# Designing a minibinder for a charged site on a Stenotrophomonas transcriptional regulator

A surface rich in charged groups poses a chemical problem: they are well solvated, so a binder that covers them must replace their interactions with water. This site on a Stenotrophomonas transcriptional regulator combined arginine-rich helices with a loop bearing acidic and nonpolar side chains.

Target sequence: MPSQLAQPSTRQRFGNRLQVARKAMGLTQQQLGTRIGLEIDVAATRINRYERGVHDPDSETAQRLAKELGLPLAYLYSDNDILAEAILTFAKLPLESQEEALSLLKSLVNRQPGDKSPE

Starting minibinder, 77 residues: SRKTLKSFFSEKGRAILRRYLGDEDYEAFRKLYERIVNLPPDADFGPFSEEEYELFDRLWTKFDKARPEIKELRRSQ

All structures and effects on binding were computed rather than measured.

In the starting model, binder helix 3 laid Y53, F56 and W60 against the target, while its D57 and D64 paired with arginines and its R67 and K71 reached the acidic loop. A binder loop added contacts through D44 and F45. Each candidate was made from, and compared with, the best design so far.

## Candidate 1: Y53W + W60Y

The helix 3 mutations Y53W + W60Y were predicted to leave binding about the same. Binder W53 kept the tyrosine's contact with target R52 and also reached N48. Binder W60 had lain against target V42, T45 and R49, whereas Y60 gave up V42 and added a hydrogen bond to T45. Gains and losses may have balanced, and the starting design was retained.

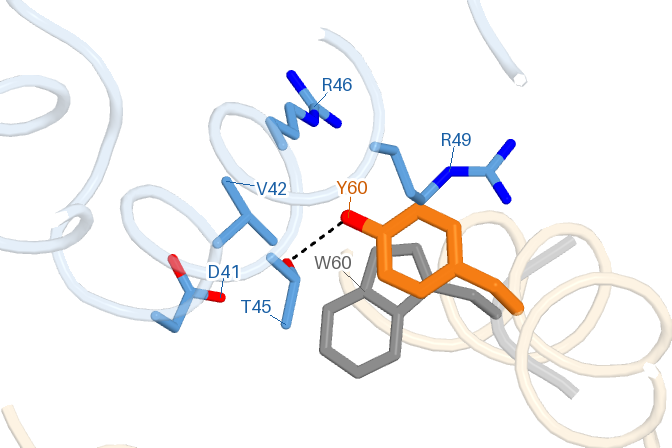
W60Y is shown with the old side chain in gray, the new one in orange, and target D41, V42, T45, R46 and R49 in blue. Only one of the repeated predictions is pictured each time, with dashes for its possible hydrogen bonds; the text follows the consensus of the predictions, so the two can differ.

## Candidate 2: F45L + K71L

F45L + K71L was predicted to impair binding severely and was discarded. Binder loop residue F45 had rested against target N48 and hydrogen-bonded through its backbone to Q29, while K71 in helix 3 had paired with target E39. Leucine cannot form that salt bridge, but the candidate could not be placed reliably, and neither mutation was isolated.

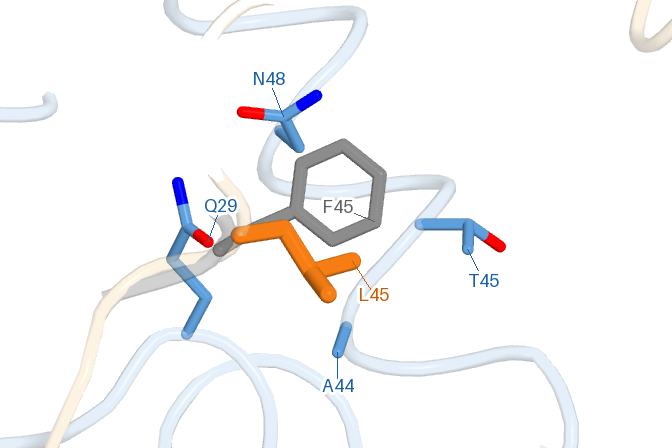
F45L is shown with target Q29, A44, T45 and N48.

## Candidate 3: D57S + D64T

Together, D57S + D64T in helix 3 greatly impaired predicted binding. Binder D57 had formed salt bridges with target R49 and R52, and binder D64 with target R46. No dependable complex emerged, though neutral hydroxyl groups were plausibly poor substitutes for carboxylates beside these arginines. Both aspartates stayed.

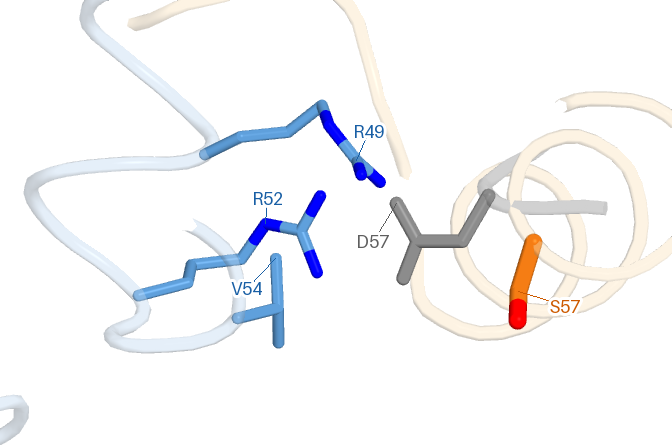
D57S is laid onto the earlier design's pose beside target R49, R52 and V54.

## Candidate 4: D42M + F63R

D42M + F63R was predicted to impair binding and was not kept. Binder loop residue D42 had only grazed target T28, and F63 in helix 3 had lightly brushed target D41 and V42. The new binding geometry was uncertain, and such slight original contacts did not explain the loss.

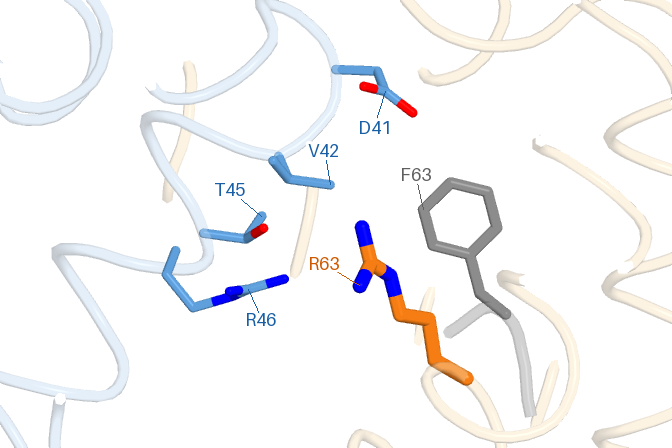
F63R appears with target D41, V42, T45 and R46.

## Candidate 5: D44S + F45I

The loop mutations D44S + F45I were predicted to impair binding sharply. Serine removed the charge with which binder D44 had engaged target R22 and K23, and isoleucine replaced the ring lying against target N48. Either could have mattered, and the model offered no trustworthy arrangement to inspect. The pair was dropped.

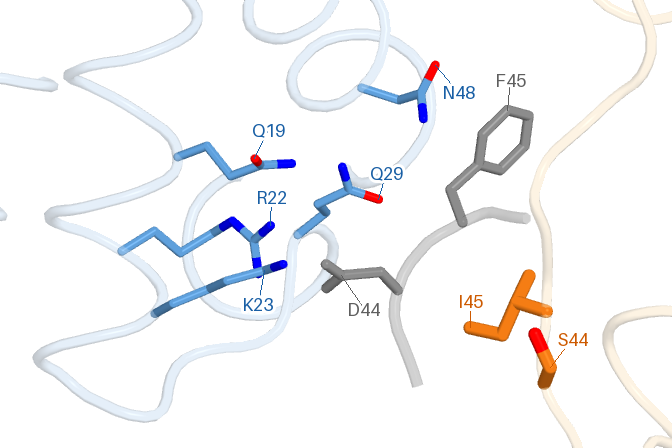
D44S + F45I is laid onto the earlier design's pose near target Q19, R22, K23, Q29 and N48.

## Candidate 6: F56K

On its own, F56K strongly impaired predicted binding. This helix 3 phenylalanine had covered target T45 and R49. Although the candidate's position remained unresolved, lysine probably both removed a broad packing surface and brought positive charge toward an arginine. The starting design remained the best so far.

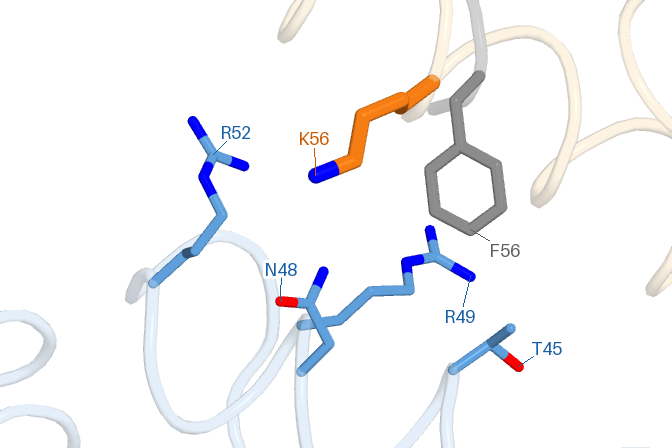
F56K is shown beside target T45, N48, R49 and R52.

## Candidate 7: F45D

The loop mutation F45D was predicted to improve binding, giving a new best design so far. Where phenylalanine had leaned on target N48, binder D45 formed salt bridges with target R22 and K23 and contacted Q29, despite lying near the like charge of target E51.

The binder also shifted. Its Y33 gained a hydrogen bond to target D41, and its I36 met target D41 and T45. Meanwhile, binder D44, D57 and W60 lost contacts with target K23, R52 and T45, respectively. The benefit may have come from the new charge pairing, the repositioning, or both.

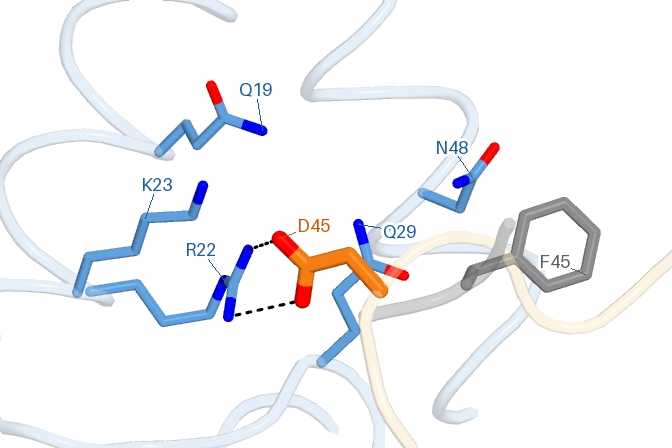
F45D appears among target Q19, R22, K23, Q29 and N48.

## Candidate 8: W60Y + R67Y

W60Y + R67Y, both in helix 3, was predicted to improve binding greatly and was carried forward with F45D. Binder W60 had by then only skimmed target R46, whereas Y60 hydrogen-bonded to target T45 and lay against T45 and R49. Binder Y67 exchanged arginine's salt bridge to target D41 for a hydrogen bond, with packing against D41 and V42.

The binder moved again, bringing its Y33 to the backbone of target D41 and its I36 to target N48. Tyrosine's ring and hydroxyl plausibly suited the partly polar T45. However, neither mutation was isolated, and W60Y had brought no net gain in the different context of candidate 1.

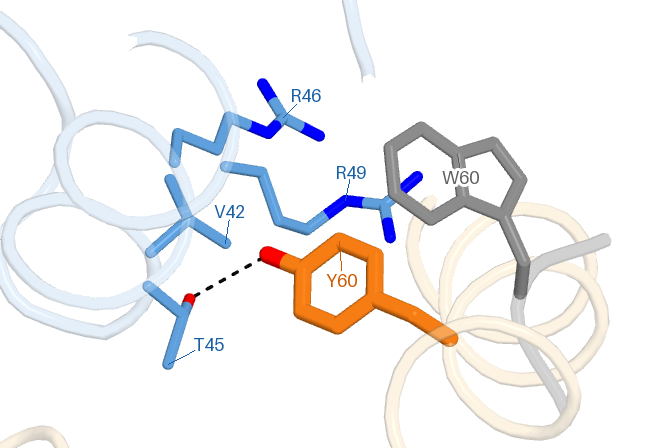
W60Y is shown with target V42, T45, R46 and R49, with the old binder laid onto the new pose.

## Candidate 9: P40L + Y60V

With P40L + Y60V, predicted binding was severely impaired, so neither mutation was kept. Binder loop residue P40 had scarcely reached target T28, while Y60 in helix 3 had engaged target T45 and R49. Valine lacks tyrosine's reach and hydroxyl, and replacing proline could have loosened the loop. No reliable complex was available to distinguish these explanations.

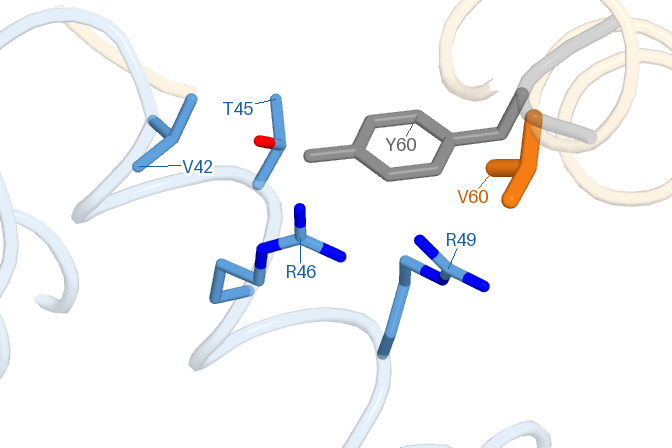
Y60V appears with target V42, T45, R46 and R49.

## Candidate 10: D45E

D45E, which lengthened a loop side chain by one methylene, was predicted to impair binding greatly. In the best design so far, binder D45 hydrogen-bonded to target Q19 and contacted R52. Glutamate instead lay against target Q29, near the negative E51. The binder shifted, losing the contacts of its Y33 with target T45 and the D41 backbone. Negative charge alone was apparently insufficient, and side-chain length seemed to matter.

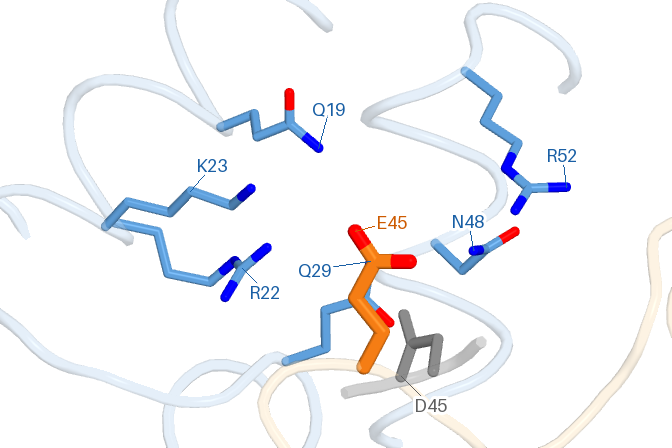
D45E is shown with target Q19, R22, K23, Q29, N48 and R52, with the old binder laid onto the new pose.

## Candidate 11: A43Q + K71Y

A43Q + K71Y impaired predicted binding and was set aside. Binder loop position 43 kept its backbone hydrogen bond to target K23. In helix 3, Y71 rested against target E39, which lysine had only brushed. These contacts did not explain the decline, although losing positive charge near an acidic loop may have contributed.

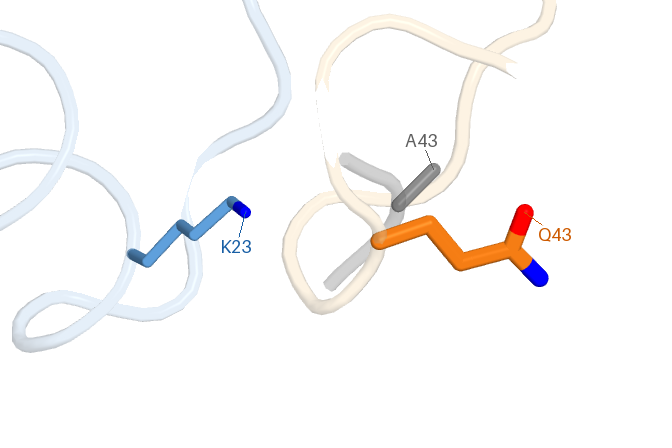
A43Q is shown beside target K23.

## Candidate 12: T4V

T4V was predicted to leave binding essentially unchanged and was not adopted. Neither threonine nor valine at this binder loop position made a persistent contact with the target, consistent with the neutral result.

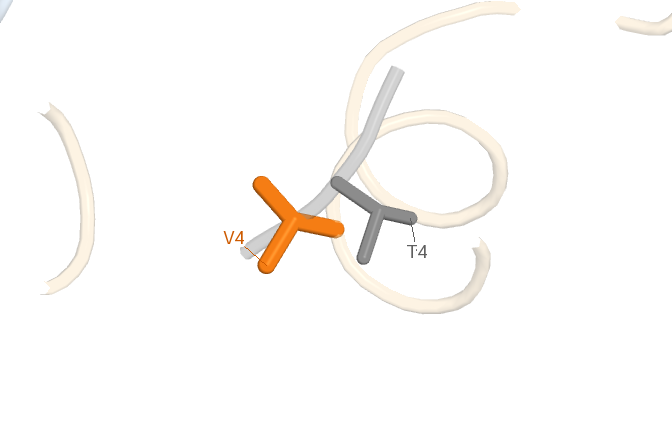
T4V is shown with no target residue close enough to draw.

## Candidate 13: D42E + D44T

Predicted binding held about level with the loop mutations D42E + D44T, which were not carried forward. Binder E42 made a backbone hydrogen bond to target K23, which D42 had hardly touched, while binder A43 lost its own. Binder T44 replaced the salt bridge to K23 with a hydrogen bond and also engaged target Q19. The new contacts may have compensated for those lost.

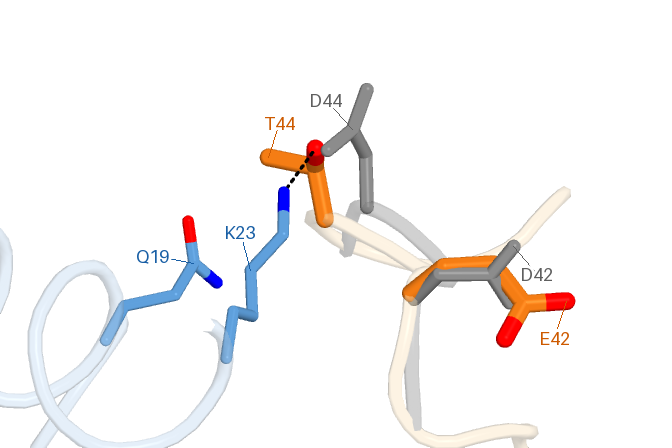
D42E + D44T appears with target Q19 and K23.

## Candidate 14: F63M + D64Y

The helix 3 pair F63M + D64Y was predicted to impair binding severely and was rejected. Binder F63 had rested on target V42, and binder D64 had lightly touched target R46. The candidate adopted a different pose, in which neither new residue held a steady contact. The ring, the acid, or both may have helped to position the helix.

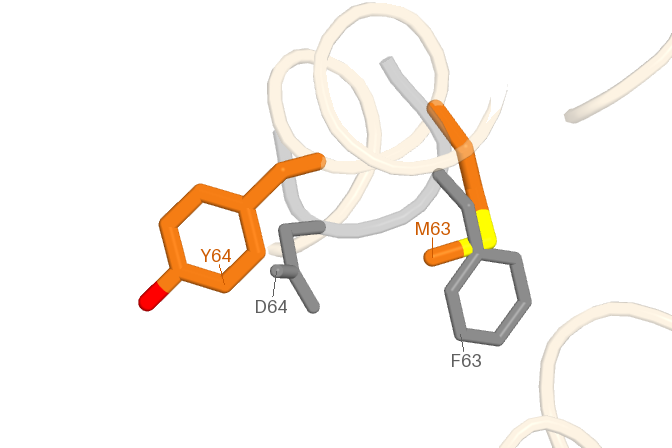
F63M + D64Y is shown with the old binder laid onto the new pose and no target residue close enough to draw.

## Candidate 15: Y33F

Removing a helix 2 hydroxyl through Y33F was predicted to impair binding. The ring still met target T45, but its hydrogen bond to the backbone of target D41 disappeared. Elsewhere, binder D45 exchanged its bond to target Q19 for bonds to N48 and R52, while binder Y53 and F56 lost packing contacts. The hydroxyl plausibly helped align the wider interface, and Y33 stayed.

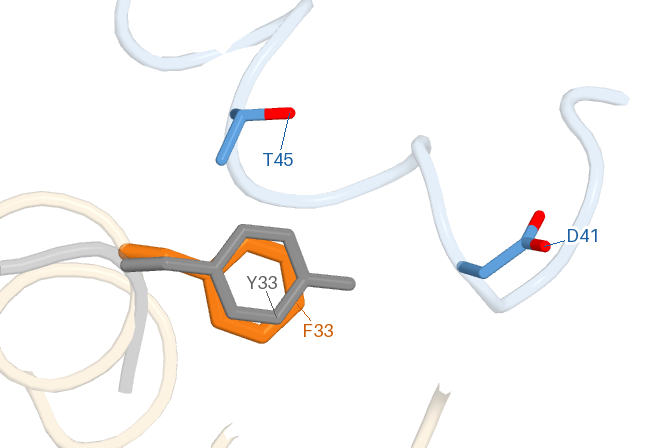
Y33F is shown beside target D41 and T45.

## Candidate 16: Y53L + Y67R

Y53L + Y67R in helix 3 was predicted to improve binding and became the best design so far. Binder L53 preserved the contact with target R52, suggesting that a ring was unnecessary there. The restored binder R67 replaced tyrosine's hydrogen bond with salt bridges to target E39 and D41 and still touched V42. That pairing may have outweighed repulsion from nearby target R46, though the mutations' contributions were not separated.

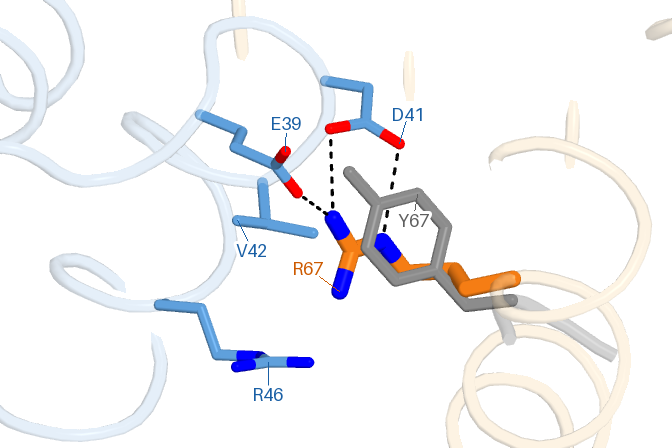
Y67R appears with target E39, D41, V42 and R46.

## Candidate 17: D42S + D44N

The loop mutations D42S + D44N greatly impaired predicted binding and were discarded. Binder S42 gained a backbone hydrogen bond to target K23, while N44 replaced a salt bridge to that lysine with a hydrogen bond. Binder V37, L53 and F56 lost packing against target A44, R52 and T45, respectively. Unlike candidate 13, this pair left neither position acidic, which may explain the difference.

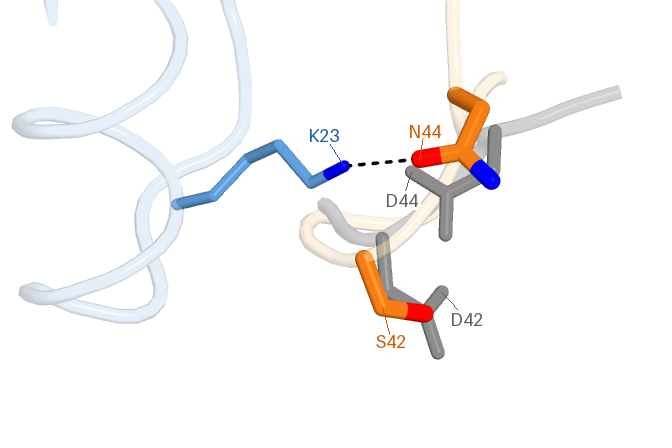
D42S + D44N is shown beside target K23.

## The final design: F45D + Y53L + W60Y

Candidate 16 was the best overall and was predicted to bind far better than the start. Because position 67 had returned to arginine, its net mutations were F45D + Y53L + W60Y.

Final sequence: SRKTLKSFFSEKGRAILRRYLGDEDYEAFRKLYERIVNLPPDADDGPFSEEELELFDRLYTKFDKARPEIKELRRSQ

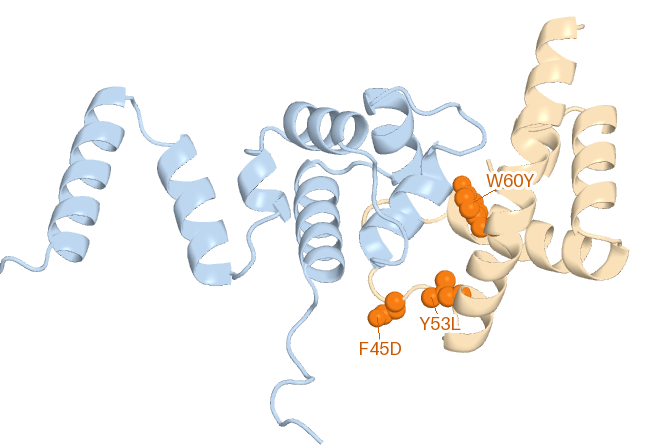
The final complex is shown with the target in pale blue, the binder in pale orange, and side chains that differ from the start as orange spheres.

## What the predictions favored

Around target T45, the predictions favored aromatic packing combined with hydrogen bonds. Binder Y33 reached the target D41 backbone, binder Y60 bonded to T45, and binder F56 and I36 supplied nonpolar surface. On either side, binder L53 and F63 covered target R52 and V42.

Complementary charges surrounded this patch. Binder D57 and D64 faced target R49, R52 and R46, binder D44 paired with target K23, and binder R67, K71 and R74 met the acidic loop at target E39 and D41. Aspartate was favored over phenylalanine and glutamate at binder position 45, although it was not among the final model's main contacts and may have acted through positioning.

The clearest things to avoid in the binder, each supported by a single mutation, were lysine at 56, glutamate at 45 and loss of the hydroxyl at 33. Paired mutations argued less directly against neutralizing both 57 and 64 or both 42 and 44, shrinking Y60 to valine, and replacing F63 or K71.